Mutating a nanobody against a YjbQ family protein

The target is a YjbQ family protein from candidate phyla bacteria: MRVYHASVTVRGEEHFEISDVTKSVSSAVHDSGIRQGIAVVNALHTTCALFVNEFQGALVDDLKALVTRLGHADAHLGNALLGRSIALGVRDGELVLGRFQSIIFAELDGPRQRELAVQVIGE

The starting binder is a nanobody, numbered sequentially along its chain: EVQLVESGGGLVQAGGSLRLSCAASGSIADSYYLRWYRQAPGKQRELVASIDDDGIELYVDSVKGRFTISRDNAENTLYLQMNSLKPEDTAVYYCWDSSDFGYTIEYWGQGTQVTVSS

Structure prediction before any mutation:
Amino acid sequence: MRVYHASVTVRGEEHFEISDVTKSVSSAVHDSGIRQGIAVVNALHTTCALFVNEFQGALVDDLKALVTRLGHADAHLGNALLGRSIALGVRDGELVLGRFQSIIFAELDGPRQRELAVQVIGE
Amino acid sequence: EVQLVESGGGLVQAGGSLRLSCAASGSIADSYYLRWYRQAPGKQRELVASIDDDGIELYVDSVKGRFTISRDNAENTLYLQMNSLKPEDTAVYYCWDSSDFGYTIEYWGQGTQVTVSS
Repeated sequence: MRVYHASVTVRGEEHFEISDVTKSVSSAVHDSGIRQGIAVVNALHTTCALFVNEFQGALVDDLKALVTRLGHADAHLGNALLGRSIALGVRDGELVLGRFQSIIFAELDGPRQRELAVQVIGE
Repeated sequence: EVQLVESGGGLVQAGGSLRLSCAASGSIADSYYLRWYRQAPGKQRELVASIDDDGIELYVDSVKGRFTISRDNAENTLYLQMNSLKPEDTAVYYCWDSSDFGYTIEYWGQGTQVTVSS
């Protein structure tokens, strides 16, 4: 049983900003050398969010509109409602994701530099 | 085919800074990942930092907050800014380029020596 730690940094330039961080998390899994296990990703801030969904233009636009309504009063509410932590399986050295699933990071109170903690646990 | 050439290594005192450059012979705009690795004497090569085509950065814990990876697609150059250097950062530093998500097409530089004296 091994544990691998890494940090993902997202440098946002906008007040609200949606990023696909799947490639960065996949890179951590690949570099960990862990082939069977789990990956846990935590957004380390109370004014951003982390979740799995399809990353496409129309959804991103709709999400920005929704987040703007939520975050207009308090970005912490967006954090609470959208979530900030995910756990995904690792199988054969790859994240277990459906064909249209991406790991999505949402900046709710930017511009800011944000940190995601990545922990890969397994064999 | 992409050729990678590192520069900017050298001898520096603990607490000092260095900036490494990696010049690519071809366009890096389409690279999925650009990375810095390092290998200390008698140790295995290890990842230091990675930046993807969306500009999202990944760091190992030992360098987080001290090192910054960046890319300049117009100049086809990858950088590593190394601050607050420690003797344990002493290694040969290599840049690395992959044009696919599956790591099936990868290119390595020849390496540049970084030595941090106490």

All structures here are computed, and every binding outcome is a prediction drawn from them rather than a measurement.

Q: The binder's Tyr32, in CDR1, only grazes the target's Lys23. Would Y32Q likely compromise the starting design's hold on the target?

A: Yes, the predicted hold is far weaker. The variant cannot be placed reliably on the target, and so faint an original contact does not explain so large a loss.

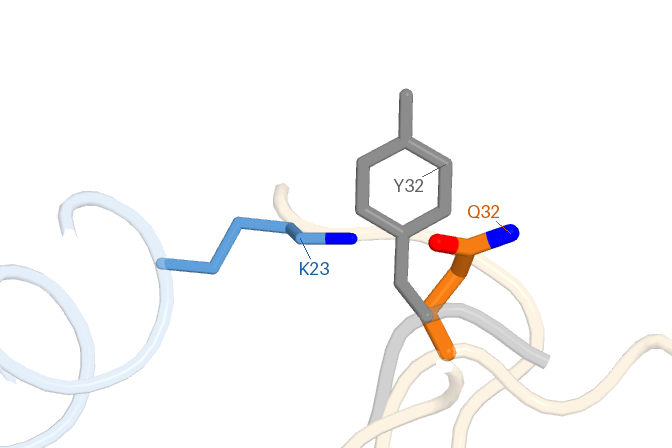
Y32Q beside the target's Lys23, with the old side chain in gray, the new one in orange and the target in blue. These views use one predicted model apiece and draw its polar contacts as dashes; the text follows the consensus of the predictions, so the two can differ.

Q: Ile56, in the binder's CDR2, rests against the target's loop residue Val21. For binding, is I56F an upgrade or a downgrade?

A: A large predicted downgrade, with no dependable binding position. A rigid aromatic ring may be too bulky for the space that isoleucine fills.

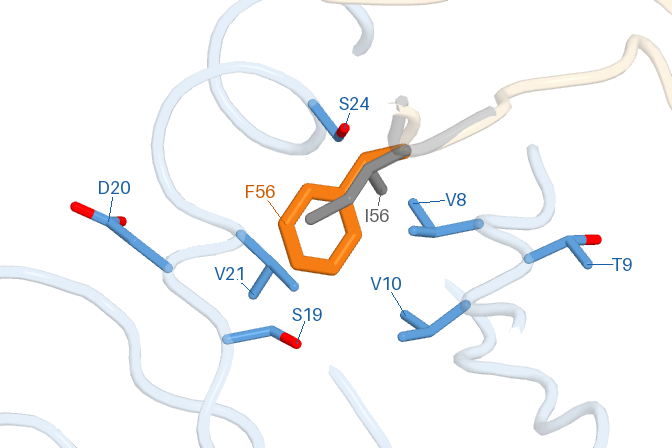
I56F laid onto the earlier design's pose, near target residues including Val10, Val21 and Ser24.

Q: I56V instead trims one carbon from the binder side chain that meets the target's Val21. True or false: this variant would outperform the starting design in binding.

A: False, it is expected to underperform badly, and its placement is uncertain. Since larger and smaller hydrophobic residues both lose, the site seems to need isoleucine's particular shape.

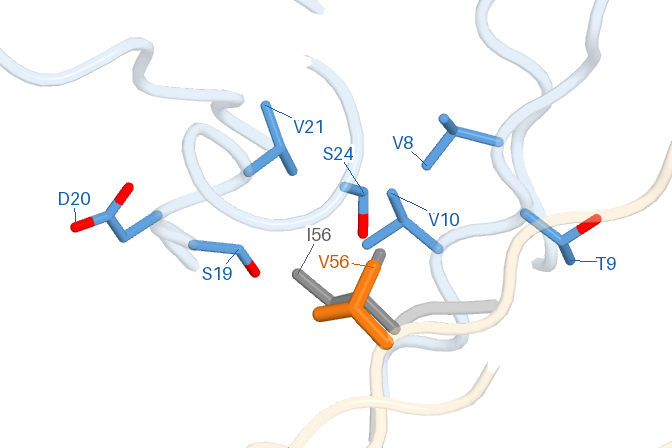
I56V near target residues including Val10, Val21 and Ser24.

Q: The binder's Leu58, in CDR2, nestles between Ala6 on a target strand and Ser27 and Ala28 on a target helix. What is the binding outcome of L58K?

A: A large predicted reduction, without a convincing complex. Lysine probably buries a charge among small, uncharged residues that cannot compensate for it.

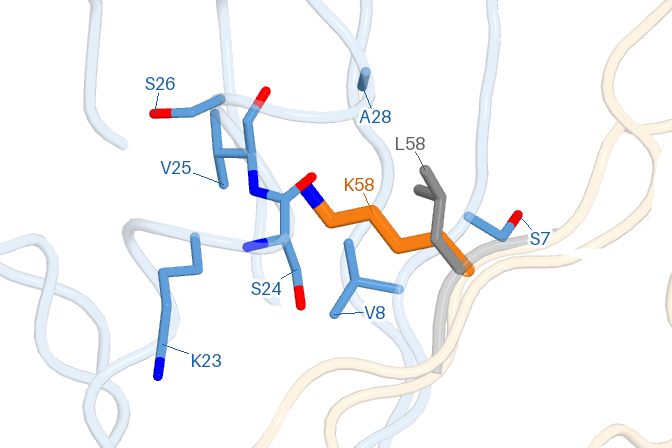
L58K laid onto the earlier design's pose, among target residues including Val8, Ser24 and Ala28.

Q: Glu57, in the binder's CDR2, makes a backbone-to-backbone hydrogen bond with the target's Thr9 and lies against the target's Arg11 in a salt bridge. Is the effect of E57W on affinity positive, negative, or null?

A: Strongly negative in the prediction, which settles on no clear arrangement. Tryptophan cannot form the salt bridge, and its bulk may also disturb the backbone pairing.

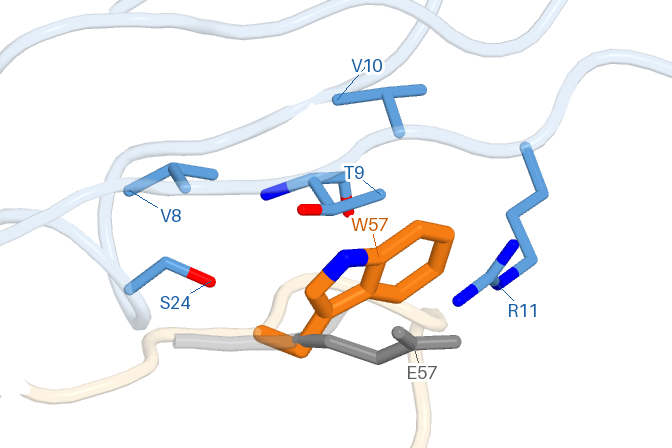
E57W laid onto the earlier design's pose, near target residues including Thr9 and Arg11.

Q: The backbone of the binder's Tyr59, in CDR2, hydrogen-bonds to that of the target's Ser7. Is the nanobody a worse binder after Y59I?

A: Yes, it is predicted to bind far worse, with no trustworthy fit. Isoleucine can make the same backbone bond, so that contact alone does not explain the result.

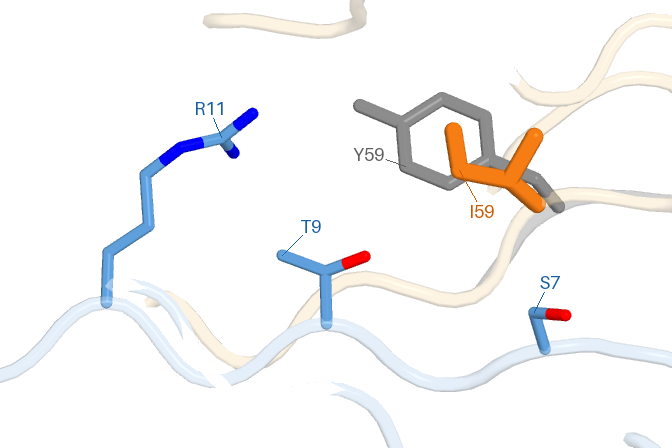
Y59I with the target's Ser7, Thr9 and Arg11.

Q: Y59R puts a long, positive side chain at the same binder position, whose backbone pairs with the target's Ser7. Would it likely compromise the hold?

A: Yes, the modelled hold weakens sharply, and the binding position is again unclear. With both a hydrophobic and a charged replacement losing, the tyrosine ring may be supporting the local shape of CDR2.

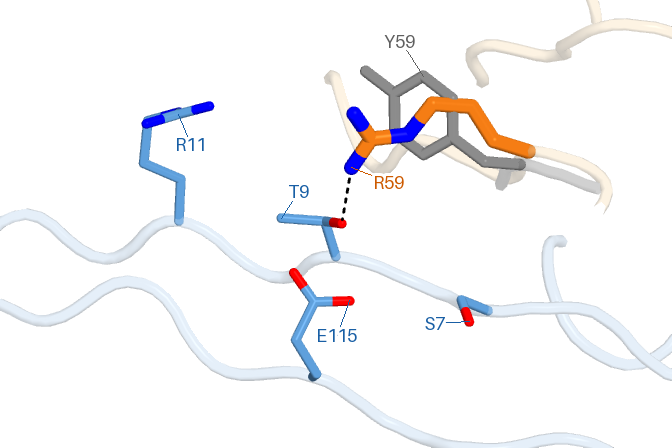
Y59R with the target's Ser7, Thr9, Arg11 and Glu115.

Q: Ile105, in the binder's CDR3, makes no lasting contact with the target. For binding, is I105N an upgrade or a downgrade?

A: A predicted upgrade, so I105N is carried forward in the best design so far. Asn105 makes no lasting contact either, leaving the gain unexplained by the interface. An indirect effect on the loop's shape is possible.

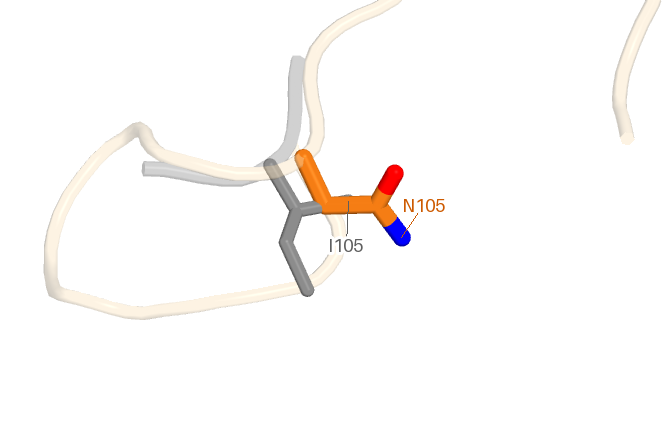
I105N, with no target residue near enough to be drawn.

Q: The binder's Tyr33, in CDR1, lies against the target's Lys23 and Ser27 and hydrogen-bonds to that lysine's backbone. True or false: adding Y33D would outperform the best design so far in binding.

A: True, by a wide predicted margin, and Y33D is kept. Asp33 hydrogen-bonds to the target's Ser27. The binder's Arg35 gains a hydrogen bond to the target's His30, while the binder's Tyr37 and Asp52 come against the target's Asp31 and Lys23, respectively. The binder's Ile56 and Asp61 lose touch with the target's Val21 and His5. A short, acidic side chain may let this face of the nanobody sit better along the helix.

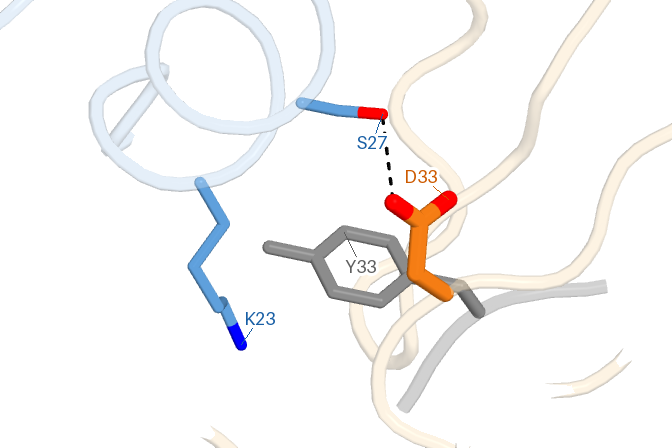
Y33D with the target's Lys23 and Ser27.

Q: In the Y33D+I105N design, the binder's Tyr32 leans on the target's Lys23. What is the binding outcome of Y32Q in this setting?

A: A predicted improvement, and the mutation is kept. Gln32 also leans on that lysine, so the contacts offer no clear reason. The same mutation is very costly in the starting design, which suggests that a flexible, polar residue suits this spot only once one or both of the other mutations are present.

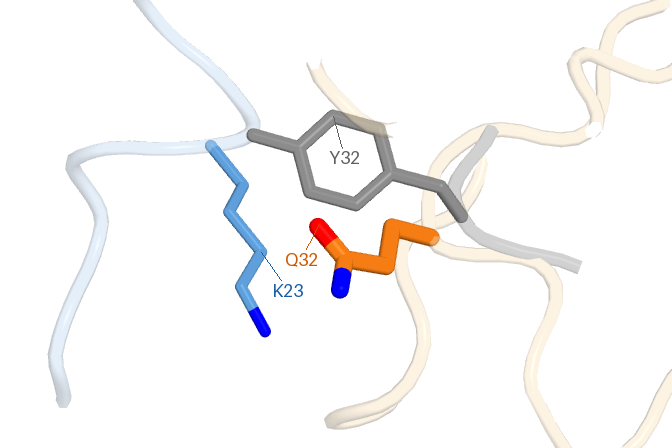
Y32Q with the target's Lys23.

Q: Tyr103, in the binder's CDR3, sits against the target's His30. Is the effect of Y103G on affinity positive, negative, or null?

A: The computed effect is strongly negative. Gly103 has no consistent contact with the target, and the binder's Asp33 and Arg35 lose their hydrogen bonds to the target's Ser27, although the binder's Asp61 again meets the target's His5. The ring probably helps seat the helix against those polar groups.

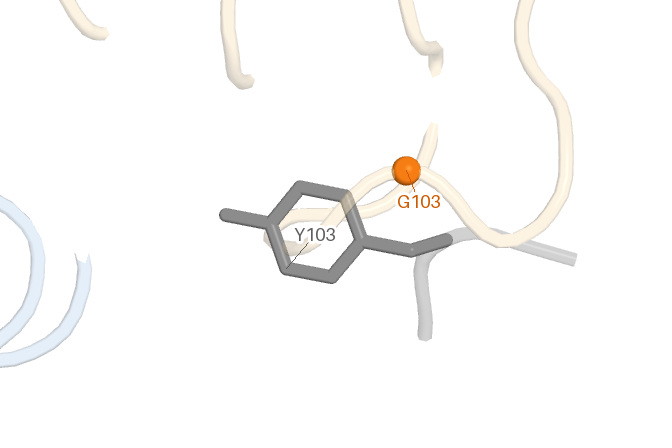
Y103G, with the previous binder laid onto the new pose and no target residue near enough to be drawn.

Q: The binder's Trp96, also in CDR3, presses against the target's His30 too. Is the nanobody a worse binder after W96E than the best design so far?

A: Yes, it is expected to bind far worse, and no reliable complex emerges. Glutamate probably cannot replace the broad aromatic surface that tryptophan offers the histidine and the surrounding loop.

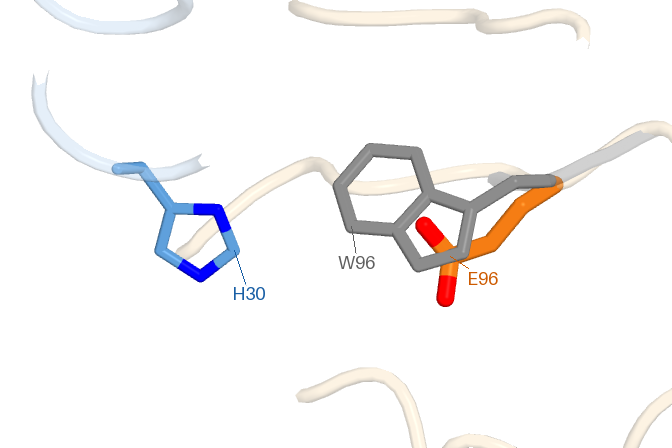
W96E laid onto the earlier design's pose, with the target's His30.

Q: Asp53, in the binder's CDR2, touches the target's Lys23 and forms a salt bridge with it. Would D53G likely compromise the hold?

A: Unlikely; the predicted hold stays about the same, and the mutation is not kept. Gly53 has no regular partner on the target. The salt bridge may be worth little, as is common when water can surround both charges.

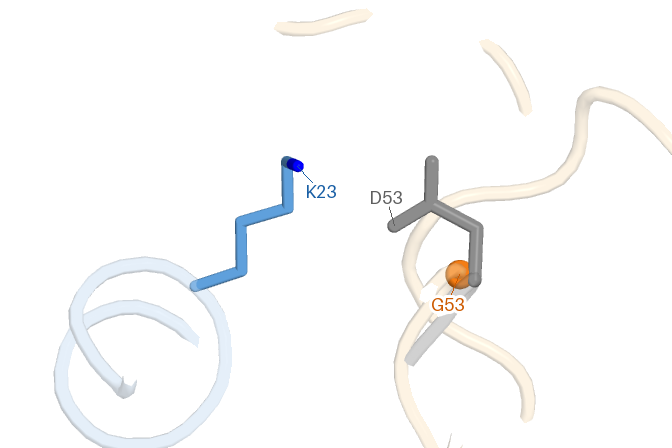
D53G with the target's Lys23.

Q: The binder's Asp33 hydrogen-bonds to the target's Ser27. For binding, is D33N, which keeps the size but removes the charge, an upgrade or a downgrade?

A: A large predicted downgrade. Asn33 retains the bond, and the binder's Gln32 gains one to the target's Lys23. However, the binder loses hydrogen bonds from Arg35 to the target's Ser27 backbone, from Ser50 to that same serine, and from Asp52 to the target's Ser24. The negative charge may organize this network, perhaps by positioning the binder's Arg35.

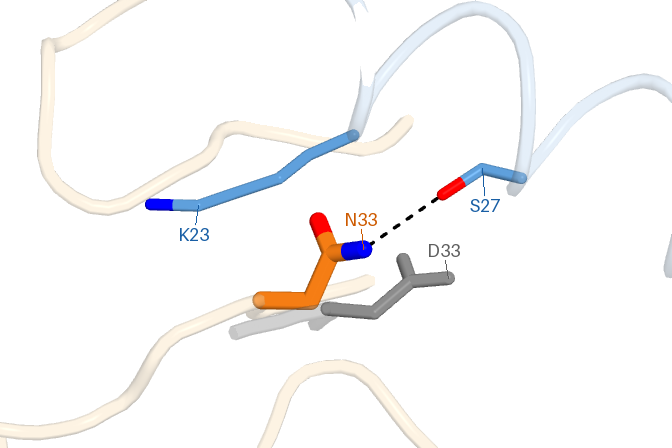
D33N with the target's Lys23 and Ser27.

Q: Asp52, in the binder's CDR2, contacts the target's Lys23 and hydrogen-bonds to its Ser24. True or false: D52R would outperform the best design so far in binding.

A: False, it is predicted to fall far short, with no credible placement. Arginine is much longer and brings a positive charge toward the lysine, so crowding and repulsion are both plausible.

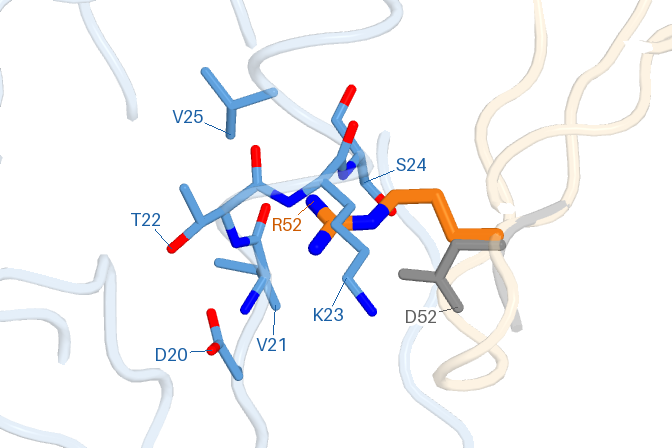
D52R laid onto the earlier design's pose, near target residues including Lys23 and Ser24.

Q: D33S swaps the binder's Asp33, hydrogen-bonded to the target's Ser27, for a smaller, neutral residue. What is the binding outcome?

A: A large computed reduction. Ser33 only brushes the target's Ser27. The binder's Gln32 and Tyr103 gain hydrogen bonds to the target's Lys23 and Ser27, respectively, but its Arg35 loses those to the target's His30 and Ser27 backbone, and its Tyr37 no longer rests on the target's Asp31. Tyrosine, asparagine and serine all trail aspartate here, pointing to charge rather than small size alone.

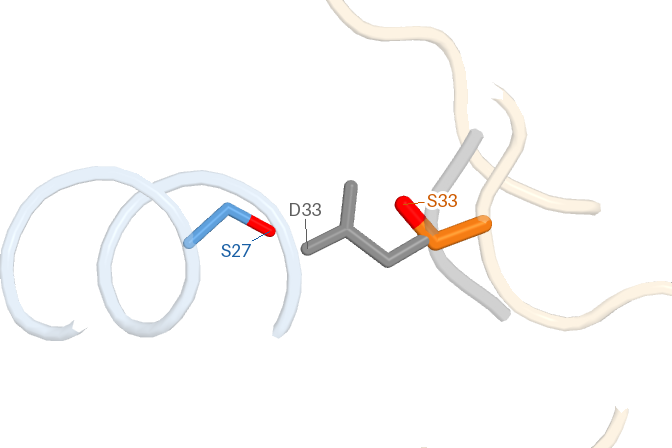
D33S with the target's Ser27.

Q: Glu106, in the binder's CDR3, hydrogen-bonds to the target's His30. Is the effect of E106K on affinity positive, negative, or null?

A: Strongly negative, as modelled, and the binder's position becomes uncertain. Charged lysine cannot accept a hydrogen bond as glutamate does, so it is probably a poor partner for this histidine.

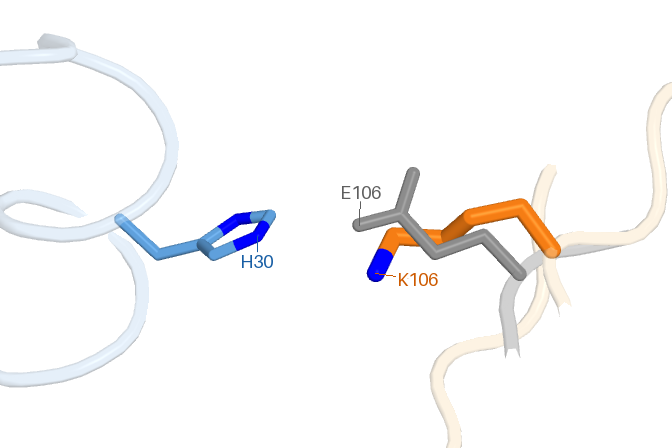
E106K laid onto the earlier design's pose, with the target's His30.

The best design overall is Y32Q+Y33D+I105N, which has a confidently modelled interface and is predicted to bind far better than the start: EVQLVESGGGLVQAGGSLRLSCAASGSIADSQDLRWYRQAPGKQRELVASIDDDGIELYVDSVKGRFTISRDNAENTLYLQMNSLKPEDTAVYYCWDSSDFGYTNEYWGQGTQVTVSS

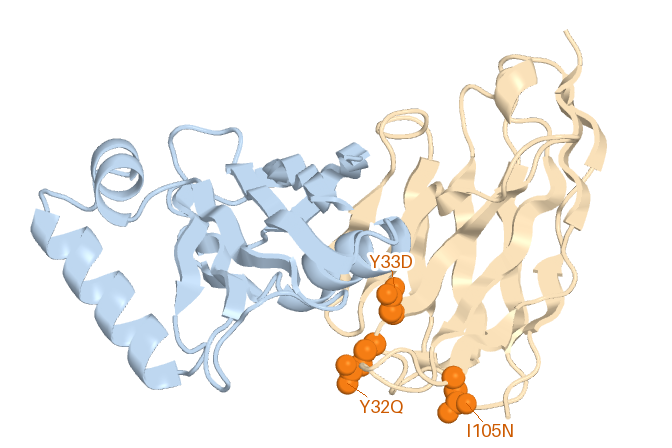
The whole final complex, with the target in pale blue, the binder in pale orange and the side chains of Y32Q+Y33D+I105N as orange spheres.

The predictions favor a binder that engages both the target's helix from Lys23 to Asp31 and the strand beside it. Along the helix, they favor aspartate at binder position 33, joined by the binder's Arg35, Tyr37, Ser50 and Asp52 in a polar network with the target's Ser24, Ser27, His30 and Asp31. Around that histidine, they favor the binder's aromatic Trp96 and Tyr103 and acidic Glu106. Asparagine at binder position 105 helps without lasting contact, and glutamine at 32 helps once Y33D+I105N is in place.

Along the strand, the predictions favor leaving the binder's Ile56 to Tyr59 intact: closely fitting aliphatic side chains at 56 and 58, an acid at 57 facing the target's Arg11, and tyrosine at 59, with backbone bonds to the target's Thr9 and Ser7. They argue against resizing the binder's Ile56, neutralizing its Asp33, removing its rings at 59, 96 or 103, or placing a positive charge at 52, 58 or 106. The salt bridge from the binder's Asp53, by contrast, appears dispensable.